Nanobody design against a DUF3870 domain-containing protein

The target is a DUF3870 domain-containing protein from a Bacillota bacterium, possibly a single domain of it.

Target sequence: MPVGGRRVKTYYIVGDAQVASNNPIQQQYGAFFVGLEVNVHGHIIEASCNAILPLTRDFVRRLLVGRNINDIEEICADVDRYYHGSSQRTIIVALKDAHKKYSSKIASQREN

Starting nanobody: EVQLVESGGGLVQAGGSLRLSCVASGITLSFDILAWYRQPPGNERDWVATIKIFGTFYADSVKGRFTVSRDNAKNTLYLQMNSLEPEDTATYYCWDDDNKIWGQGTLVTVSS

Predicted structure:
């Protein structure tokens, strides 16, 4: 999100949730991911996911933008409460993965 | 003409209060996501507060001191700023997520 000739410093992280096939000859990956653009404090500036329907992608975005990834339990509770699609649990797993990546890669760069 | 116009900035002593307004004209304010950002002199624009249908969210540095609200009948977003500190000195901007536009900014100067 460019702002008046000065950049807001942001980072891009991707949370993943994958499902492996139980057939040894045939491997199928159900991959879901959520991409987050965050600042150093964990504020979610933008969000996207690989859901097929544009309406689903927009809805997931609207659940996330403007939140802080550090509030992961509250975010996941809202997914549980408001998102009634078959990928509900998968979204929650992907978001928790994104939180882990934020915590390990970005939050450690903060002073205090 | 489509625009967001912030007002209510000015010079205030530390510990004081200000209420900023952001009035939209030519458009209706976003149904869901509206935000306040600020740009301290010589620094990057940074997030302050977001109001969504799902709730309100604040940067750690302003939590407990600032309150974001909206009045849909007046097509206006507000930021109530209490217990102001010199570090709150910045130009404050509103952001409308549906319309993807910024306001022009209002300067807040907090003297010690």
């Amino acid at each position: 999100m460019p702002v008046g000739g000065r950049r807001v410093k942001t980072y891009y992280i991707v949370g993943d949730a994958q499902v492996a096939s139980n057939n040894p000859i045939q491997q199928q990956y159900g991959a879901f991911f959520v991409g987050l653009e965050v600042n150093v404090h964990g504020h979610i500036i933008e969000a996207s996911c690989n859901a097929i329907l544009p309406l689903t992608r927009d809805f997931v975005r609207r659940l996330l933008v403007g939140r802080n990834i550090n509030d992961i339990e509250e975010i996941c509770a809202d997914v549980d409460r408001y998102y009634h699609g078959s990928s509900q649990r998968t979204i929650i797993v992907a978001l928790k993965d994104a939180h882990k990546k934020y915590s390990s890669k970005i939050a450690s760069q903060r002073e205090n | 003409e489509v625009q967001l116009v912030e007002s209510g900035g000015g010079l205030v002593q530390a510990g004081g209060s200000l209420r900023l307004s952001c009035v939209a004209s030519g458009i209706t304010l976003s149904f869901d996501i509206l935000a306040w950002y600020r740009q301290p002199p010589g620094n990057e624009r940074d997030w302050v507060a977001t109001i969504k249908i799902f709730g309100t969210f604040y940067a750690d540095s302003v939590k407990g001191r600032f309150t974001v609200s909206r009045d849909n009948a007046k097509n206006t977003l507000y930021l109530q700023m209490n217990s102001l500190e010199p570090e709150d000195t910045a130009t404050y901007y509103c952001w409308d997520d549906d319309n993807k536009i910024w306001g022009q900014g209002t300067l807040v100067t907090v003297s010690s």

The site on the target combines helical residues (F59, R61, R62, L63, D78, Y82), the strand from H43 to E46, the loop from V65 to R67, and the N-terminal tail. It mixes arginines with hydrophobic side chains. Numbering runs sequentially along each chain and follows no antibody scheme. All structures and binding outcomes here are computed, not measured.

Each trial alters the parent sequence, meaning the best design so far. Residues belong to the nanobody unless marked as the target's.

1. I33R, in CDR1, is predicted to be strongly deleterious. I33 rests against target V65, and with arginine the nanobody has no reliable placement. A long cation is probably a poor match for a hydrophobic spot beside target R62.

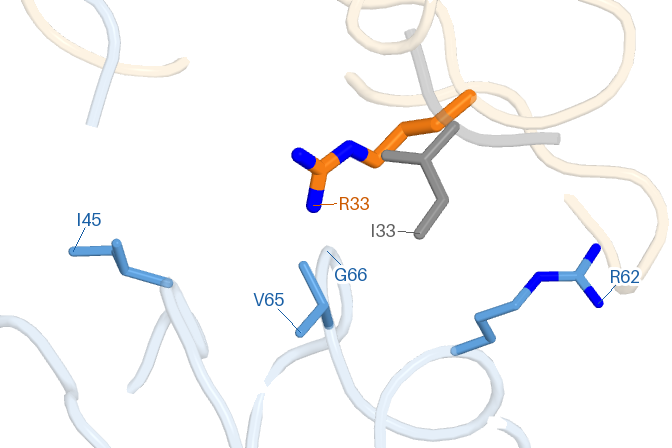
I33R, with the old side chain in gray, the new one in orange and target I45, R62, V65 and G66 in blue. Here and below, any dashes link polar atoms that lie close in one sampled model; the description keeps to bonds found in a majority of the models.

2. L29I and F31R in CDR1, with D97F in CDR3, come out ahead in the prediction. D97 forms a salt bridge with target R61 but lies near the like charge of target E46. F97 instead packs against target I45, V65 and G66, with a backbone hydrogen bond to target R61. R31 adds a backbone hydrogen bond to target R62 where F31 has no lasting contact, and position 29 stays off the target. I33 now also reaches target R62, T50 bonds to the backbone of target G66, and K52 lies near the like charge of target R67. Covering the hydrophobic patch plausibly helps, although the trial isolates no single change. All three enter the parent sequence.

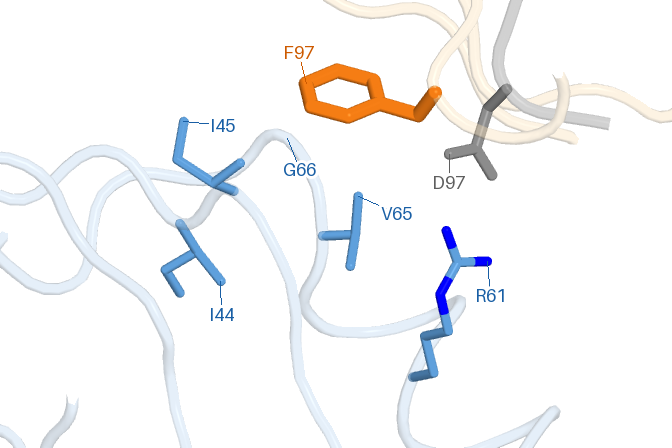
D97F with target I44, I45, R61, V65 and G66.

3. With W95M in CDR3, the modelled interface deteriorates sharply. W95 lies against target M1, a contact that methionine does not hold. The broad indole may give the target's tail a surface to settle on.

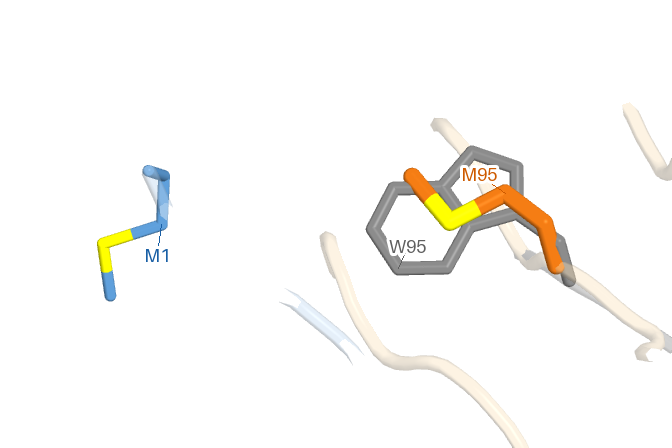
W95M beside target M1.

4. F57L, in CDR2, comes out far behind in the prediction. Either side chain packs against target R67, and K100 even gains packing with target E46, so the contacts alone do not explain the result. An aromatic face may suit arginine's guanidinium group better than leucine does.

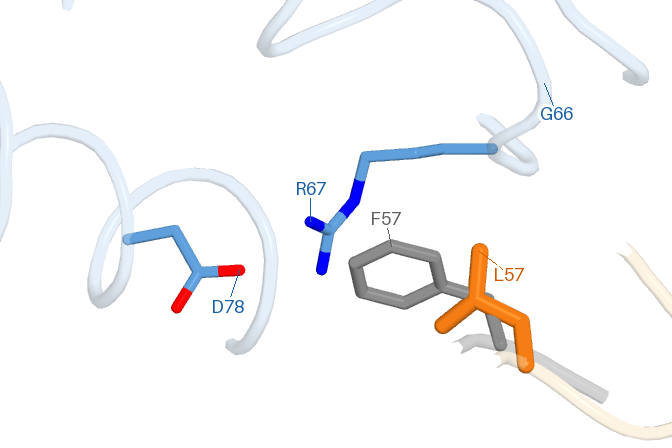
F57L with target G66, R67 and D78.

5. F97L is predicted to be highly deleterious. The parent's ring spans target I45, V65 and G66, whereas the variant cannot be placed with confidence. Leucine is also hydrophobic, which suggests that this patch needs the ring's size or flat shape.

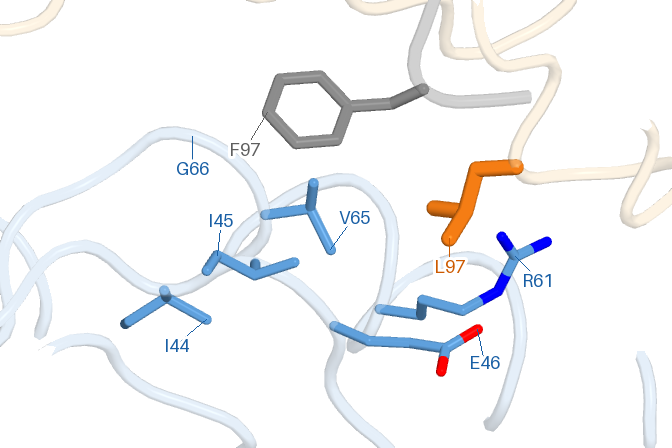
F97L among target I45, E46, R61, V65 and G66.

6. When K52Y and F54L in CDR2 are combined with F97M, the modelled interface deteriorates severely. In the parent, K52 hydrogen-bonds to the backbone of target R62, L63 and V65, F54 sits against target F59, R62, L63 and Y82, and F97 covers its patch. The variant has no dependable binding mode. Losing both phenylalanines may be costly, but the effects cannot be separated.

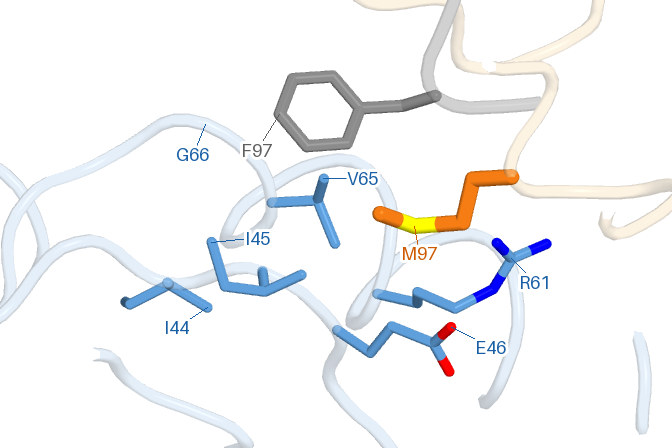
F97M among target I45, E46, R61, V65 and G66.

7. K52L comes out behind in the prediction. Lysine's hydrogen bonds to the target backbone and its packing against target R67 give way to glancing contact with target R62 and V65. A nonpolar side chain may be ill suited to these polar backbone groups.

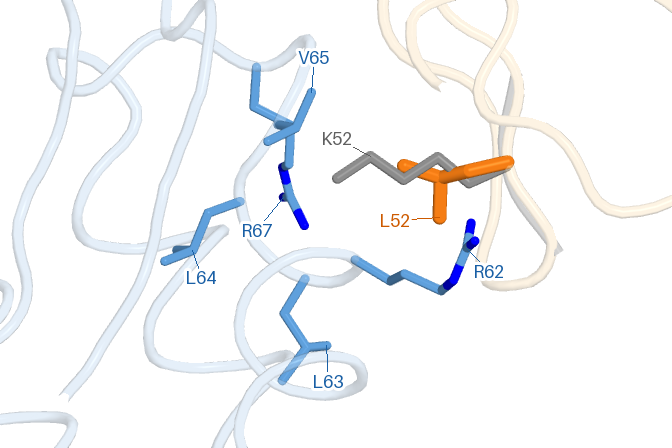
K52L with target R62, L63, V65 and R67.

8. The modelled interface deteriorates with F54D. Aspartate keeps none of the ring's contacts with target F59, R62, L63 and Y82, and framework W102 loses its packing against target M1. Despite the nearby arginine, this helical surface appears to prefer hydrophobic bulk to a negative charge.

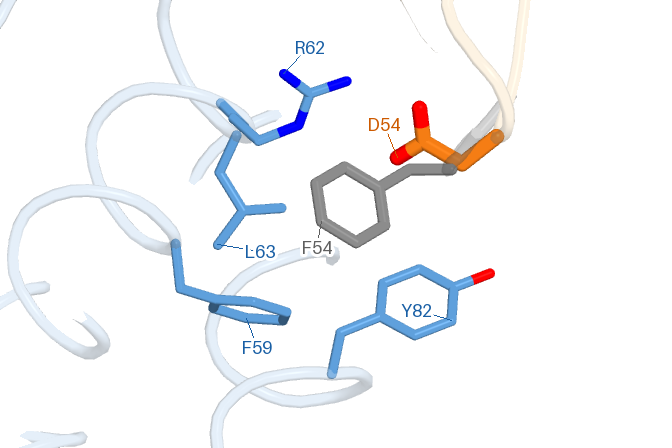
F54D with target F59, R62, L63 and Y82.

9. D32Y, in CDR1, is predicted to be deleterious. Both residues only graze target R62, so the contacts offer no clear cause. Aspartate may contribute a longer-range attraction to the arginine-rich site.

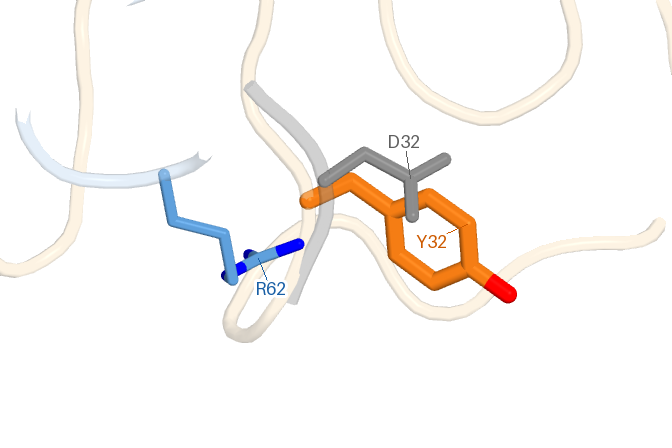
D32Y beside target R62.

10. I33Y falls far behind the parent sequence in the prediction. Isoleucine fits against target R62 and V65, while tyrosine leaves the complex without a well-defined arrangement. As with arginine, the side chain is probably too large for the space.

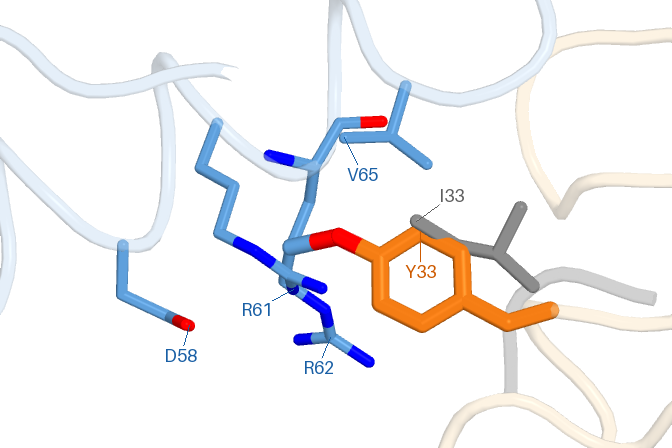
I33Y with target D58, R61, R62 and V65.

11. Together, I33E, K52I and W95L are predicted to be strongly deleterious. The changes replace residues that engage the target's R62 to V65 stretch and its M1, and no reliable complex emerges. Other substitutions at each position have already fared poorly alone, so any of the three could contribute.

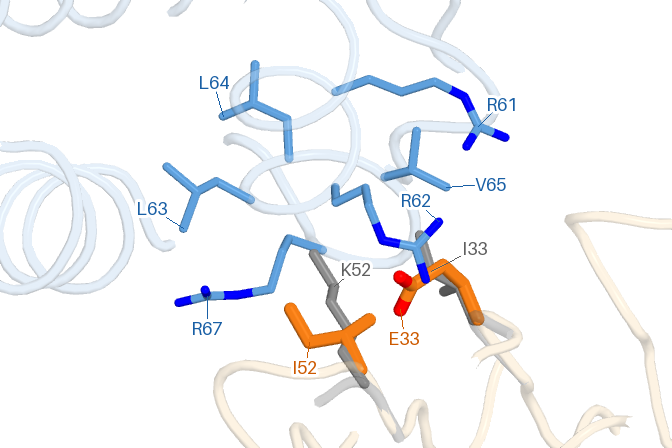
K52I and I33E laid onto the earlier design's pose, with target R61, R62, L63, V65 and R67.

12. With T50I in CDR2, the modelled interface deteriorates greatly. Isoleucine still touches target G66 and reaches target H43, but cannot make threonine's hydrogen bond to the G66 backbone. K52 also parts from target R67, and F97 from target G66. The small hydroxyl-bearing side chain likely helps seat this target loop.

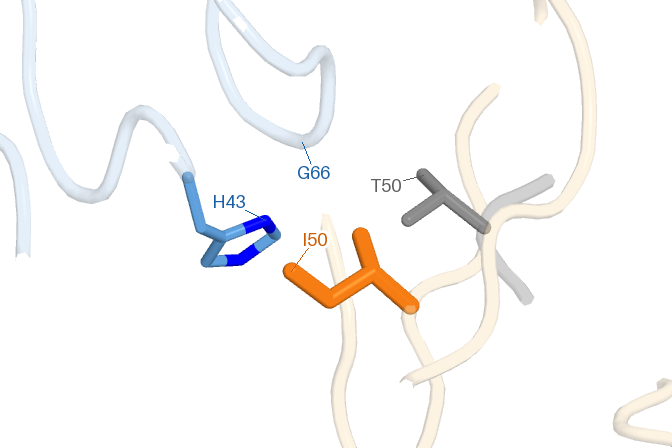
T50I with target H43 and G66.

13. I29F comes out behind in the prediction. Neither residue holds a target contact, yet R31 loses its backbone hydrogen bond to target R62 and K52 no longer meets target R67. The effect seems indirect, perhaps through a change in the shape of CDR1.

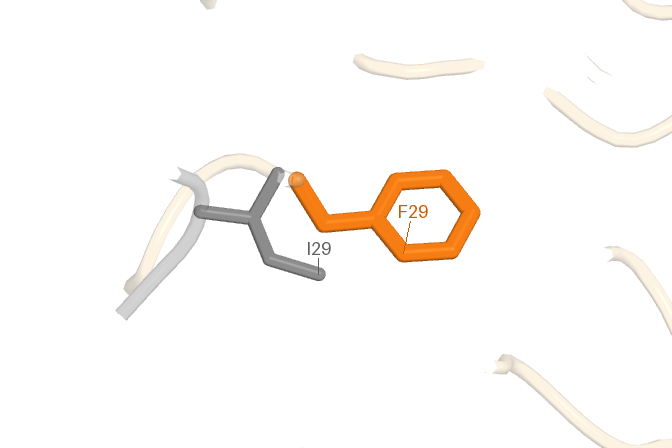
I29F, with no target residue close enough to be drawn.

14. D98N, in CDR3, is predicted to be deleterious. D98 forms salt bridges with target R61 and R62, while asparagine makes no persistent contact. The R31 bond to target R62 and K52 packing against target R67 also disappear. Since the two side chains are similar in size, the charge is probably what matters.

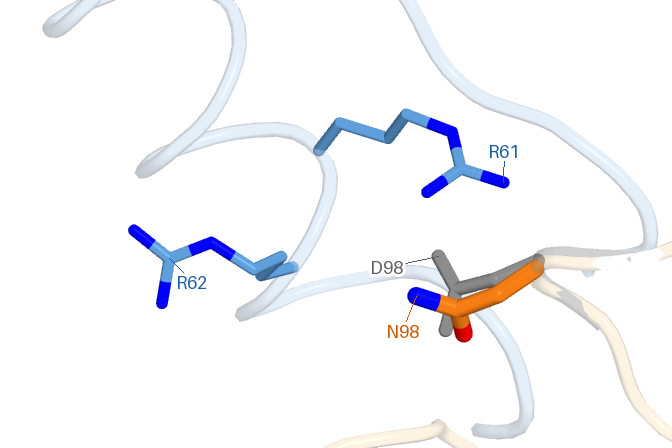
D98N with target R61 and R62.

15. With K100Y in CDR3, the modelled interface improves. Lysine's salt bridge with target E46 is replaced by a tyrosine that packs against that glutamate and hydrogen-bonds to both it and target R61. A neutral hydroxyl may suit a spot between opposite charges. Y100 joins the parent sequence.

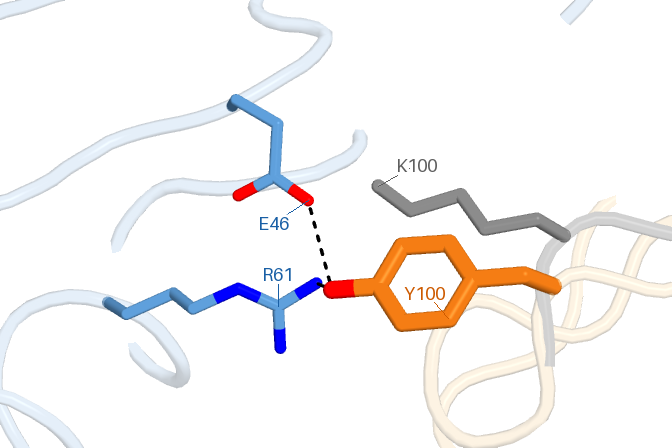
K100Y with target E46 and R61.

16. I33F comes out far behind in the prediction. In place of isoleucine's fit against target R62 and V65, there is no trustworthy placement at all. Phenylalanine has neither a charge nor a hydroxyl, which strengthens the inference that size and shape limit this position.

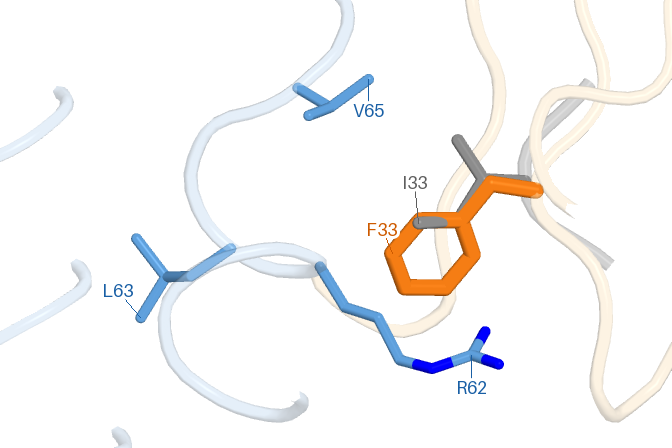
I33F with target R62, L63 and V65.

17. K52Q is predicted to be neutral. Glutamine keeps hydrogen bonds to the backbone of target R62 and V65 but not L63, and gives up both packing and charge repulsion with target R67. F54 picks up target F59, while Y100 loses its bond to target R61. Gains and losses may cancel, and the parent sequence keeps K52.

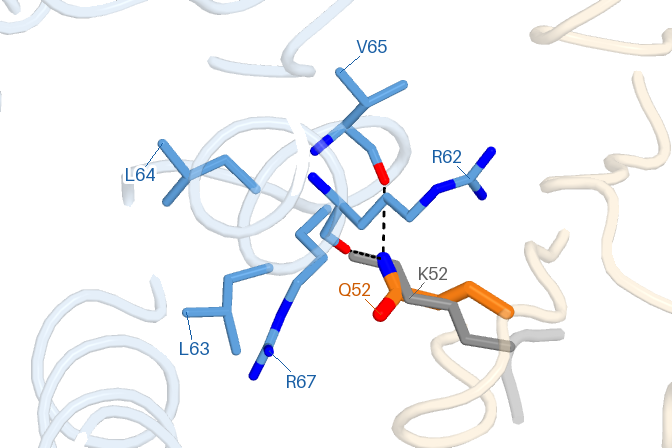
K52Q with target R62, L63, V65 and R67.

18. K52T is predicted to be beneficial. Threonine only brushes target R62 and V65, without lysine's backbone hydrogen bonds or its repulsion from target R67. F54 again gains target F59 and Y100 loses its bond to target R61, so these shifts do not explain the advantage over glutamine. Given the leucine result, a side chain that is both small and polar may fit best. T52 is carried forward.

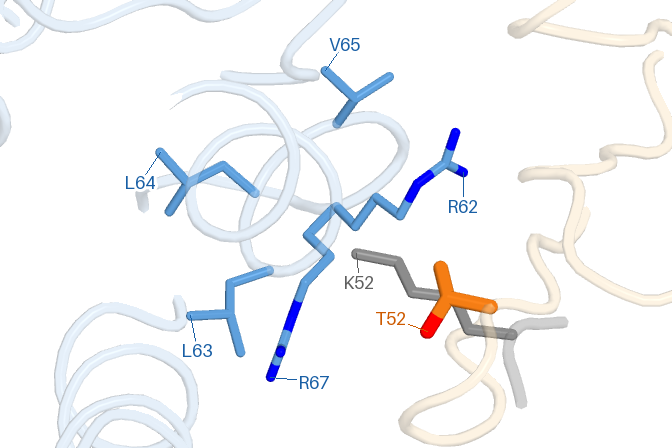
K52T with target R62, L63, V65 and R67.

19. The reversion Y100K comes out level in the prediction. Tyrosine's hydrogen bond to target E46 becomes a salt bridge, with the lysine close to the like charge of target R61. Tyrosine's earlier advantage may have depended on its bond to that arginine, which this parent lacks. Y100 stays.

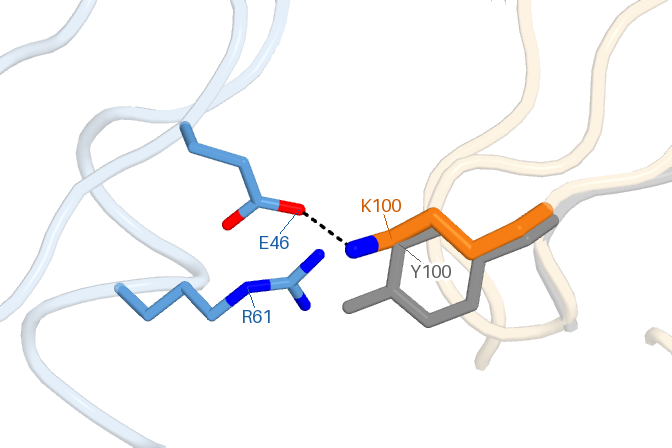
Y100K with target E46 and R61.

The best design is that of trial 18, carrying L29I, F31R, K52T, D97F and K100Y. It comes out far ahead of the start in the prediction, and its interface is modelled with confidence.

Final nanobody: EVQLVESGGGLVQAGGSLRLSCVASGITISRDILAWYRQPPGNERDWVATITIFGTFYADSVKGRFTVSRDNAKNTLYLQMNSLEPEDTATYYCWDFDNYIWGQGTLVTVSS

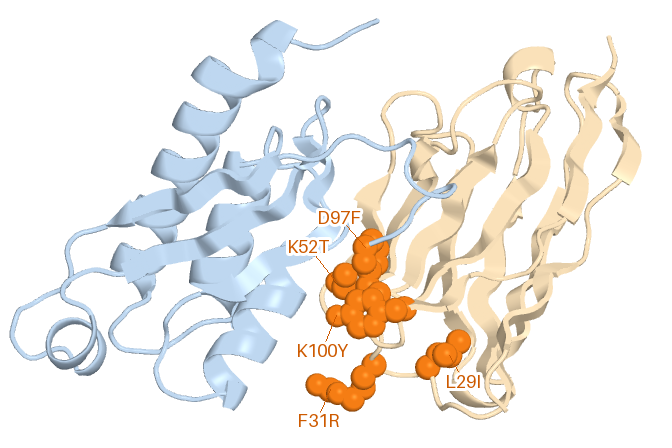
The final complex, with the target in pale blue, the nanobody in pale orange and side chains that differ from the start as orange spheres.

Against this target, the predictions favor a set of aromatic anchors: F97 on target I45, V65 and G66, F54 on the helical surface around target L63 and Y82, F57 on target R67, and W95 on target M1. Framework Y37, R45, W47 and W102 extend the interface over target H43 and the tail, though no trial tests them.

Among polar residues, they favor T50 for its bond to the backbone of target G66, a negative charge at 98 facing target R61 and R62, and a small polar residue at 52. Position 100 can meet target E46 with either tyrosine or lysine once T52 is present. R31 makes a backbone hydrogen bond to target R62, but its separate value is unknown.

The predictions argue against long or aromatic replacements for I33, aromatic residues at 29 or 32, leucine at 52, isoleucine at 50, neutralizing D98, and exchanging the anchoring rings for non-aromatic side chains.